Q: What is the target?

A: It is an archaeal protein containing a DUF424 domain. The site consists mostly of strands, with a short helical stretch and some loop residues.

Q: Here is the target sequence: MSLIAKVHKKDNHTIVAVCDKALFGKLLEENDKRLDLRGDFFNGDERLVSEVGDLIRNADGVNLVGSEAVKLGVEEGVIVDDNIRKIADVPYAQAVLLHD

And here is the starting binder, a nanobody: EVKLVESGGGLVQPGGSLRLSCAASGGFFSLSDMGWYRQTPGKQRDLVADITPDGDTNYGDSVKGRFTISRDNTKNTVYLQMNSLKPEDTAVYYCARGLFYSVTGSAEDYAYWGQGTQVTVSS

Predicted structure:
Amino acid sequence: MSLIAKVHKKDNHTIVAVCDKALFGKLLEENDKRLDLRGDFFNGDERLVSEVGDLIRNADGVNLVGSEAVKLGVEEGVIVDDNIRKIADVPYAQAVLLHD
Amino acid sequence: EVKLVESGGGLVQPGGSLRLSCAASGGFFSLSDMGWYRQTPGKQRDLVADITPDGDTNYGDSVKGRFTISRDNTKNTVYLQMNSLKPEDTAVYYCARGLFYSVTGSAEDYAYWGQGTQVTVSS
């Protein structure tokens, strides 16, 4: 099972964007809301779930789109249920992470 | 700490123009969605415009063609050019900032908000 992950580095911070492979390159719309997965922000590399798990645990922030990505985020403890929202029945979540 | 400070509001006659600015502080500006929302007393905040990190824009139906959102990532600033103003545009205008790139078009997806700047359009 695999995910698409992109690592964004800015000002000594790391943000990891993850989407389900099946969602890659789609535009999600619901009423006036939109989430565009066709752009550069999510245009990363296919990676194994275990590798993505390591990336998001060590990031300063995460941006997760899709059932598989969000499930991994919950399993790794980087997001909680209150962080999860939906667009067109697709779950997504974001968090800023604190590290010791 | 993320802070958002709006400026450029005021009183203007119908048909006039204003340019709003929002100065943002804190990291990740170049990776965040930015937006302008407006509110009249007793109502929810309505989308005016938002803009993604990649420069993709979205507008509320009532302002499309009259307002233009833009951003300058080197100055951590977002702008709203408002032309052909109507009395219906009278509201408090709020700058909004997301954590990162995400869903646009909905106020609930924005994590940070300014204190607002009043725009009044009247004869």
């Amino acid at each position: 099972m695999s995910l698409i992950a992109k690592v964004h580095k800015k000002d000594n911070h790391t943000i990891v964007a993850v989407c389900d492979k099946a969602l890659f390159g789609k535009l999600l719309e619901e009423n006036d809301k939109r989430l565009d997965l066709r752009g550069d922000f999510f245009n990363g590399d296919e990676r194994l779930v275990s590798e993505v798990g390591d990336l998001i645990r060590n990031a300063d922030g995460v941006n997760l789109v899709g059932s598989e990505a969000v499930k991994l985020g919950v399993e790794e403890g980087v997001i909680v249920d209150d962080n999860i929202r939906k667009i067109a029945d697709v779950p997504y979540a974001q968090a800023v992470l604190l590290h010791d | 700490e993320v802070k958002l400070v709006e400026s450029g509001g005021g009183l203007v006659q119908p048909g006039g123009s204003l340019r709003l600015s929002c100065a943002a502080s804190g990291g990740f500006f170049s990776l965040s969605d930015m937006g302008w929302y407006r509110q009249t007393p007793g109502k929810q905040r309505d989308l005016v415009a938002d803009i993604t990190p990649d420069g993709d824009t979205n507008y509320g139906d009532s302002v499309k063609g009259r307002f233009t959102i833009s951003r300058d990532n080197t100055k951590n600033t977002v702008y709203l050019q408002m032309n052909s103003l109507k009395p219906e545009d009278t509201a408090v205008y709020y700058c909004a900032r997301g954590l990162f790139y995400s869903v646009t078009g909905s106020a609930e997806d924005y994590a940070y908000w300014g204190q607002g700047t009043q725009v009044t359009v009247s004869s």

How do they meet?

A: Binder CDR3 lies across the strands and reaches the helix at target Phe41, while CDR1 sits by target Ile15. Numbering is sequential along each chain, not by an antibody scheme. Every structure and binding outcome here comes from computation, not measurement.

Q: Does changing tyrosine 101 to phenylalanine and alanine 111 to threonine make a better binder?

A: Yes, it is predicted to, and this mutant becomes the template for further substitutions. In CDR3, Phe101 gives up the hydroxyl's hydrogen bond to the target's Asp36 backbone but stays against target Phe41 and Phe42 and adds Leu35. That oily patch may suit a plain ring. Position 111 has no steady contact either way, though it could contribute indirectly.

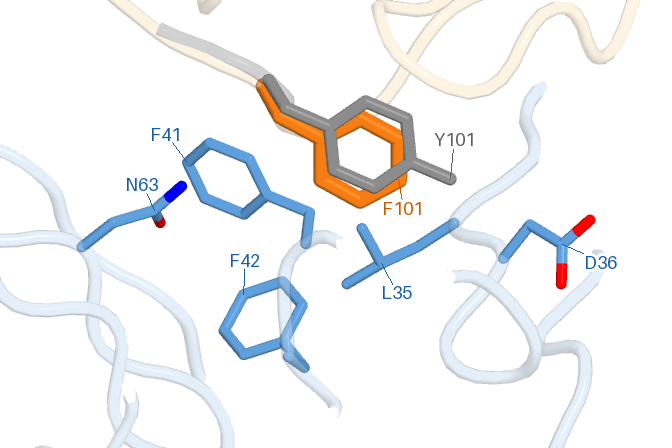
Tyrosine 101 (gray) to phenylalanine (orange) is shown with target Leu35, Asp36, Phe41 and Phe42 (blue). Dashes in these pictures mark polar contacts in a single prediction; a bond that most other predictions lack is treated as absent in the text.

Q: Would you keep a mutant with proline 53 to valine, leucine 99 to arginine and phenylalanine 101 to tyrosine?

A: Drop it; predicted binding suffers. Leu99 rests on target Gln94, Ala95 and Val96, whereas arginine keeps only Val96. Tyr101 regains its hydrogen bond, and Val53 in CDR2 just grazes target Phe41. Poorer packing at 99 may be the cost.

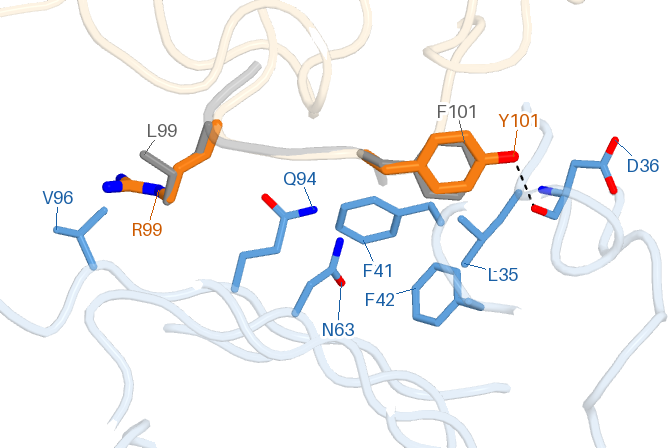
Phenylalanine 101 to tyrosine and leucine 99 to arginine appear with target Asp36, Phe41 and Val96.

Q: Do phenylalanine 100 to histidine and threonine 104 to aspartate represent an improvement?

A: No, a large predicted regression, with no reliable pose to interpret. In the template, Phe100 covers target Ile15, Gly61 and Val96, a surface that may disfavor polar histidine, and Thr104 pairs backbones with target Arg34.

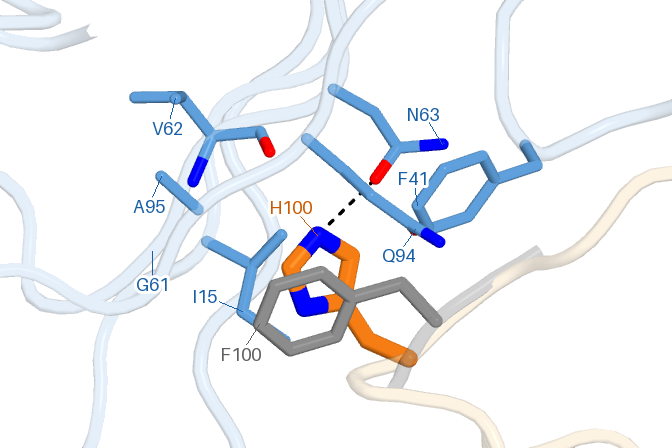
Phenylalanine 100 to histidine is shown with target Ile15, Gly61 and Gln94.

Q: With serine 30 to aspartate, leucine 31 to isoleucine and valine 103 to isoleucine, does it bind less or more avidly?

A: Far less avidly, by prediction, though the contacts hardly explain it. Position 30 still skims target Lys10, Ile31 keeps leucine's partners, and Ile103 adds target Arg34. Elsewhere, binder Asp56 loses its salt bridge to that arginine.

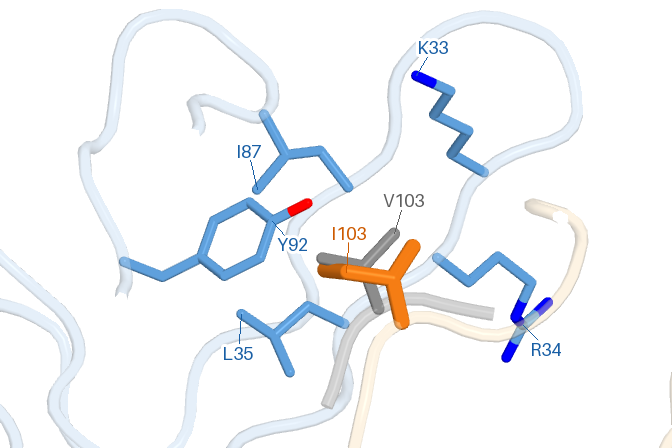
Valine 103 to isoleucine appears among target Lys33, Arg34, Leu35, Ile87 and Tyr92.

Q: Do phenylalanine 100 to proline, phenylalanine 101 to valine and tyrosine 110 to leucine make a better binder?

A: No, a far worse one is predicted, and its placement is uncertain. Both rings covering the target's Ile15 and Phe41 region are gone, and proline constrains the backbone, which may distort CDR3. Binder Tyr110 has no steady contact to lose.

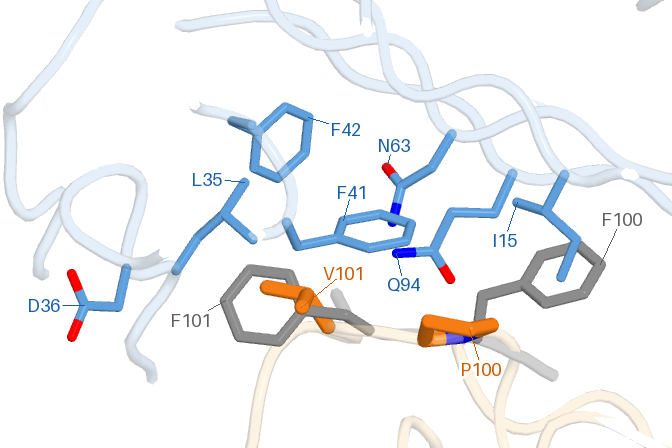
Phenylalanine 101 to valine and phenylalanine 100 to proline appear with target Ile15, Phe41 and Phe42.

Q: Would you keep serine 102 to lysine with glycine 105 to asparagine?

A: Drop it; modelled binding suffers badly. Ser102 lightly touches target Arg34, Leu35, Asn63, Tyr92 and Gln94, while lysine finds no stable partner, perhaps being too long. Asn105 adds hydrogen bonds to the target backbone at Asp32 and Arg34, but CDR2 loses a hydrogen bond and a salt bridge.

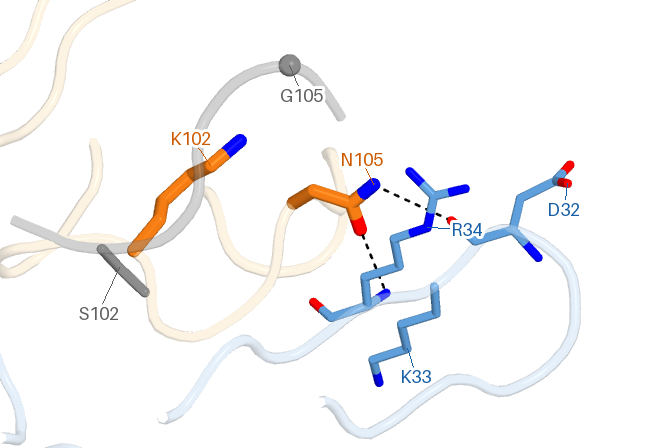
Glycine 105 to asparagine and serine 102 to lysine appear with target Asp32, Lys33 and Arg34, the old binder overlaid on the new pose.

Q: Is leucine 99 to tyrosine with aspartate 109 to glutamate an improvement?

A: No, a predicted regression. The longer Glu109 forms salt bridges with target Lys33 as well as Arg85, but stops packing against target Tyr92, and Tyr99 loses target Ala95. The extra charge pair may not repay the lost fit.

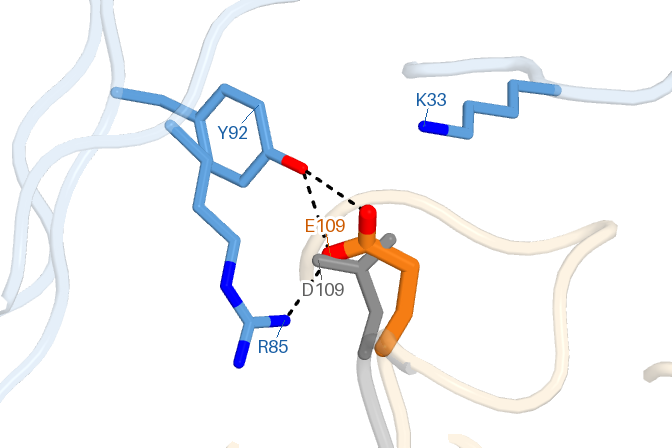
Aspartate 109 to glutamate is shown with target Lys33, Arg85 and Tyr92.

Q: How avidly does it bind with phenylalanine 28 to glycine, phenylalanine 100 to asparagine and valine 103 to aspartate?

A: Far less avidly in the prediction, and the pose shifts. Gly28 and Asn100 no longer press against target Ile15, while Asp103 leaves valine's niche among target Lys33, Leu35, Ile87 and Tyr92. Losing so much hydrophobic contact probably unseats the binder.

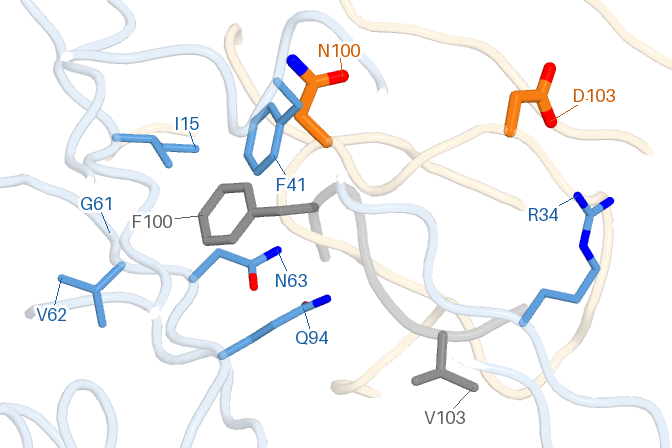
Phenylalanine 100 to asparagine and valine 103 to aspartate appear with target Ile15, Arg34 and Phe41.

Q: Do phenylalanine 100 to methionine and phenylalanine 101 to arginine make a better binder?

A: No, predicted binding is about the same, so the template stays. Flexible Met100 keeps target Ile15 and spreads onto Phe41, Val62, Asn63 and Gln94. Arg101 retains only target Phe41 and the backbone hydrogen bond to target Asn63. One substitution may offset the other.

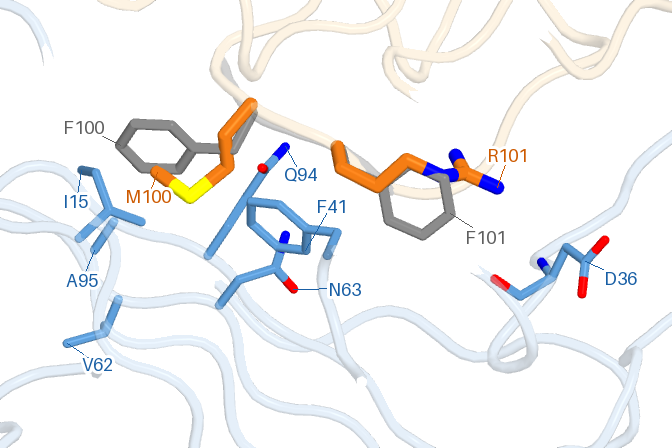
Phenylalanine 100 to methionine and phenylalanine 101 to arginine appear with target Ile15, Phe41 and Asn63.

Q: Would you keep serine 30 to isoleucine, leucine 31 to phenylalanine and serine 102 to asparagine?

A: Keep them; predicted binding improves, making this the template. In CDR1, Ile30 and Phe31 both settle against target Lys10, whose long hydrocarbon stem can suit nonpolar neighbors. Asn102 turns serine's light contacts into a hydrogen bond with target Asn63 and packing against Gln94. Any of these could contribute.

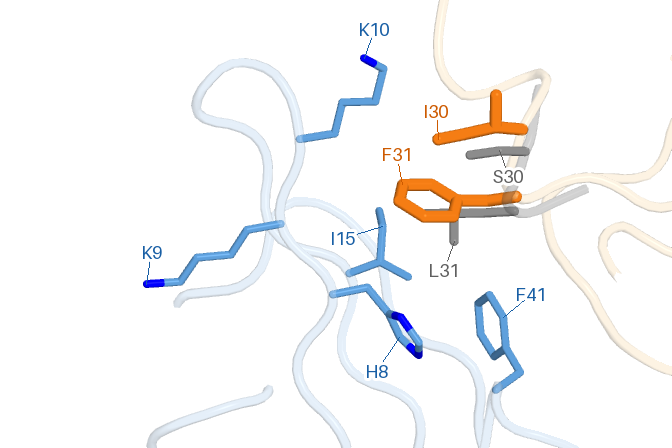
Leucine 31 to phenylalanine and serine 30 to isoleucine appear with target His8, Lys10, Ile15 and Phe41.

Q: Is phenylalanine 100 to leucine with asparagine 102 to valine an improvement?

A: No, a large computed regression. Leu100 keeps most of the ring's partners but stops packing against target Gln94. Val102 only brushes that residue, and its side chain cannot hydrogen-bond to target Asn63. Either loss may matter.

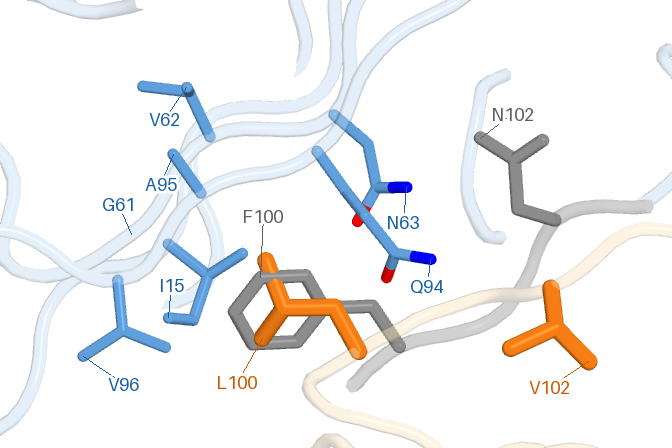
Phenylalanine 100 to leucine and asparagine 102 to valine appear with target Ile15, Asn63 and Gln94.

Q: Is binding less or more avid with threonine 104 to tyrosine, glycine 105 to lysine and aspartate 109 to glutamine?

A: It is expected to be far less avid, and no trustworthy pose emerges. Neutral glutamine cannot keep Asp109's salt bridge to target Arg85, and added bulk at 104 and 105 might disturb the backbone pairing with target Arg34.

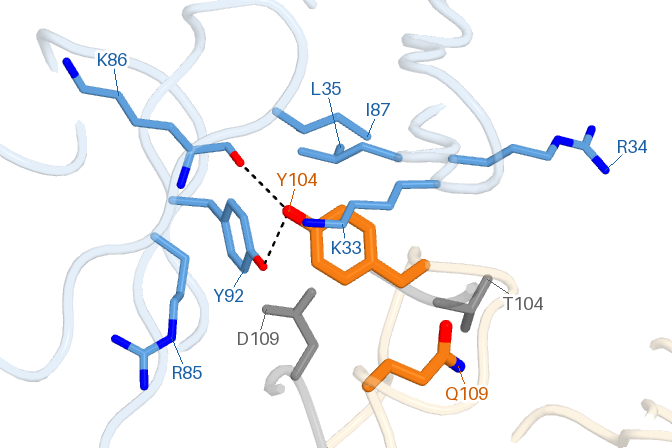
Threonine 104 to tyrosine and aspartate 109 to glutamine appear with target Arg34, Arg85 and Tyr92.

Q: Do aspartate 33 to asparagine and proline 53 to valine make a better binder?

A: Yes, a far better one by prediction, and it becomes the template. Unlike proline, Val53 rests on target Phe41, and neighboring binder Asp54 gains a hydrogen bond to the target's Asp40 backbone, although binder Phe100 and Asn102 lose hydrogen bonds. Binder position 33 makes no steady contact, but removing its charge may help against a partly acidic site. Val53 also occurs in an earlier, poorer mutant, so it cannot take sole credit.

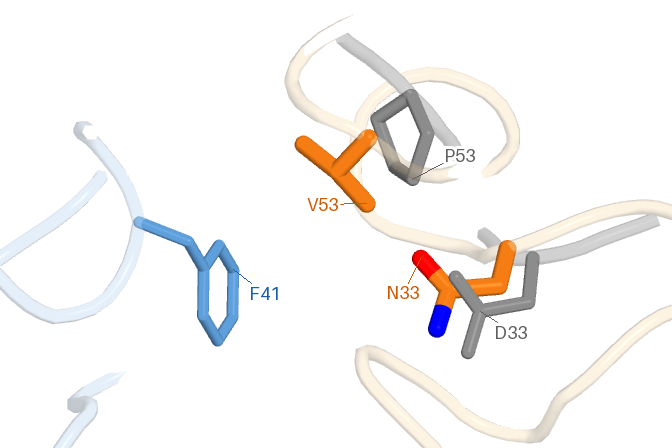
Proline 53 to valine and aspartate 33 to asparagine are shown with target Phe41.

Q: Would you keep phenylalanine 100 to proline with valine 103 to serine?

A: Drop it; predicted binding suffers greatly, leaving no dependable pose. Proline removes the ring lying on target Ile15 and Val96, and small, polar serine probably cannot replace valine against target Leu35 and Ile87.

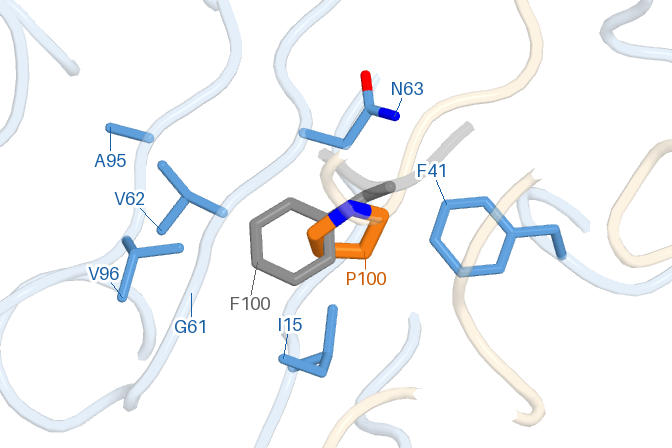
Phenylalanine 100 to proline is shown with target Ile15, Gly61 and Val96.

Q: Do isoleucine 30 to aspartate and asparagine 102 to isoleucine represent an improvement?

A: No, a large predicted regression. Asp30 adds a salt bridge to its contact with target Lys10, and Ile102 grazes the same residues as asparagine, so the contacts leave this result unexplained.

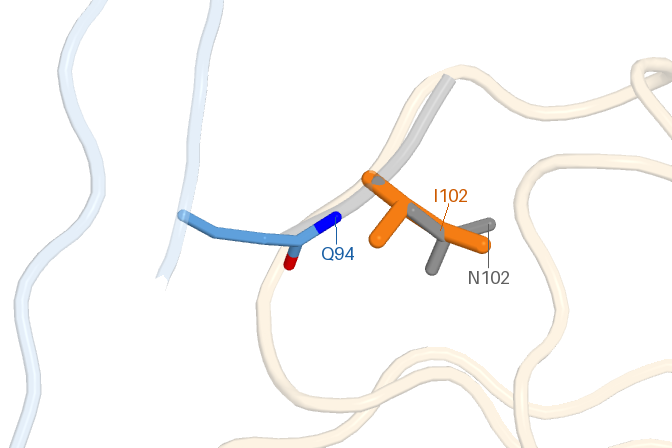
Asparagine 102 to isoleucine is shown beside target Gln94.

Q: With aspartate 56 to serine, phenylalanine 101 to tyrosine and asparagine 102 to threonine, does it bind less or more avidly?

A: Far less avidly, as modelled. Ser56 removes a like charge near target Asp36, Tyr101 hydrogen-bonds to that residue's backbone, and Thr102 bonds to target Gln94. However, binder Asp54 loses its packing against target Gly39 and its bond to the target's Asp40 backbone, which may outweigh those gains.

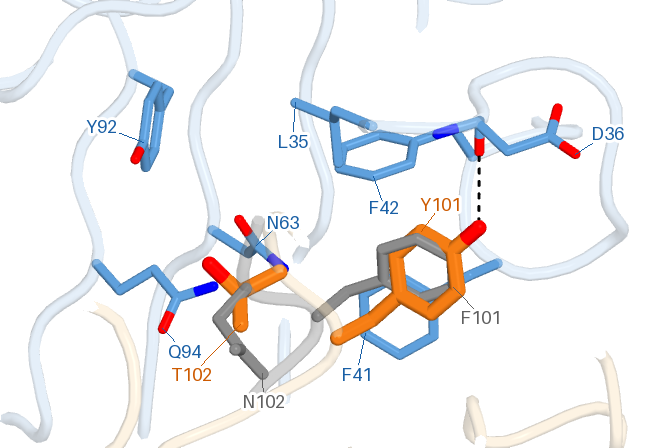
Phenylalanine 101 to tyrosine and asparagine 102 to threonine appear with target Asp36, Phe41 and Gln94.

Q: Do leucine 99 to isoleucine and phenylalanine 101 to valine make a better binder?

A: No, a far worse one is predicted. Ile99 keeps leucine's partners, but Val101 loses target Leu35 and Phe42 while holding Phe41. Valine seems too short to span this patch.

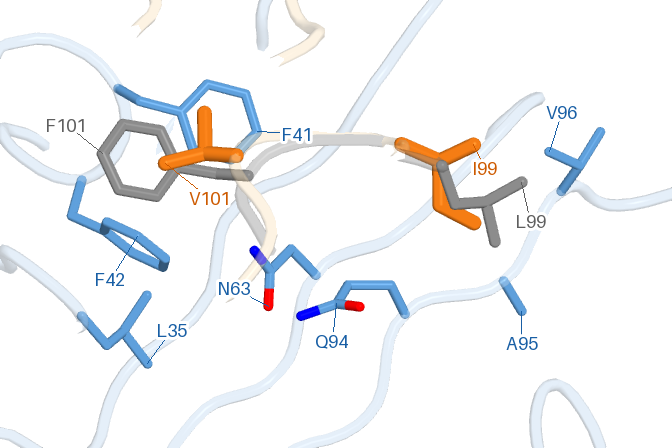
Phenylalanine 101 to valine and leucine 99 to isoleucine appear with target Leu35, Phe41, Phe42 and Val96.

Q: Would you keep phenylalanine 28 to methionine with asparagine 102 to aspartate?

A: Drop it; computed binding suffers heavily. Met28 holds target His13 and Ile15 but loses Asp60. Asp102 gains a hydrogen bond to target Gln94, though placing a charge within the interface may cost more than that returns.

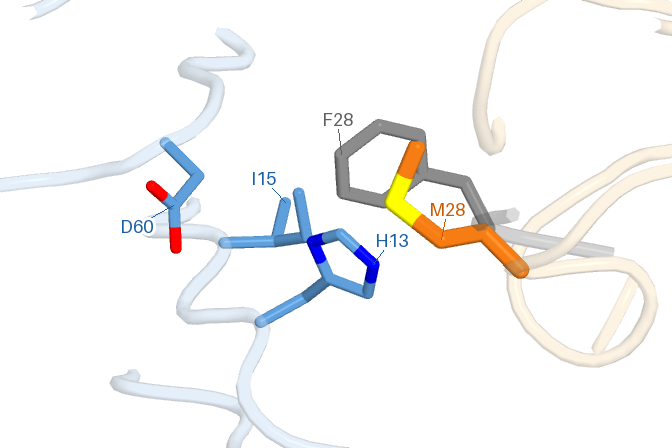
Phenylalanine 28 to methionine is shown with target His13, Ile15 and Asp60.

Q: Which design is best overall?

A: The last template, with a confidently modelled interface and far better predicted binding than the start. It carries Ile30, Phe31, Asn33, Val53, Phe101, Asn102 and Thr111.

Its sequence is: EVKLVESGGGLVQPGGSLRLSCAASGGFFIFSNMGWYRQTPGKQRDLVADITVDGDTNYGDSVKGRFTISRDNTKNTVYLQMNSLKPEDTAVYYCARGLFFNVTGSAEDYTYWGQGTQVTVSS

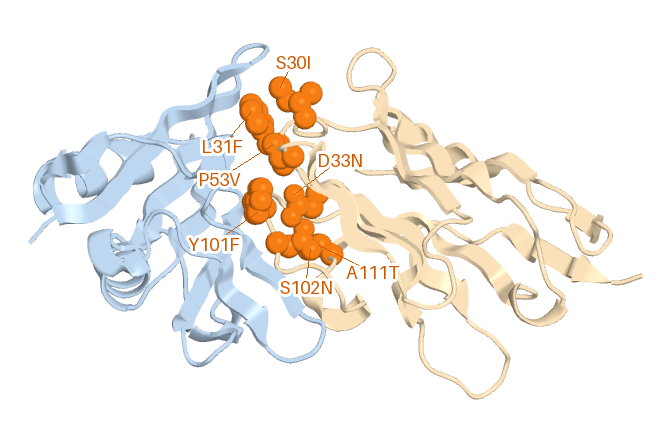
The final complex shows the target in pale blue and the binder in pale orange, with side chains that differ from the start as orange spheres.

Q: What does this target want from a binder?

A: The predictions favor a hydrophobic CDR3 core: Leu99 along target Gln94 to Val96, Phe100 on target Ile15, Phe101 against target Leu35, Phe41 and Phe42, and Val103 beside target Ile87 and Tyr92. Methionine 100 with arginine 101 is tolerated as a pair. Further along, binder Thr104 pairs backbones with target Arg34, and acidic Glu108 and Asp109 meet target Lys33 and Arg85.

Around that core, they favor nonpolar Phe28, Ile30 and Phe31 over the target's Lys10 and Ile15 region, and Val53 against target Phe41, accompanied by neutral binder Asn33. Binder position 102 does best with asparagine or serine.

They disfavor mutants with proline, leucine or polar residues at 100, valine at 101, branched aliphatic residues, threonine or charges at 102, or the replacements tried at 99 and 103. Because substitutions always come in groups, these preferences are inferences, and an added hydrogen bond or salt bridge is no guarantee of better predicted binding.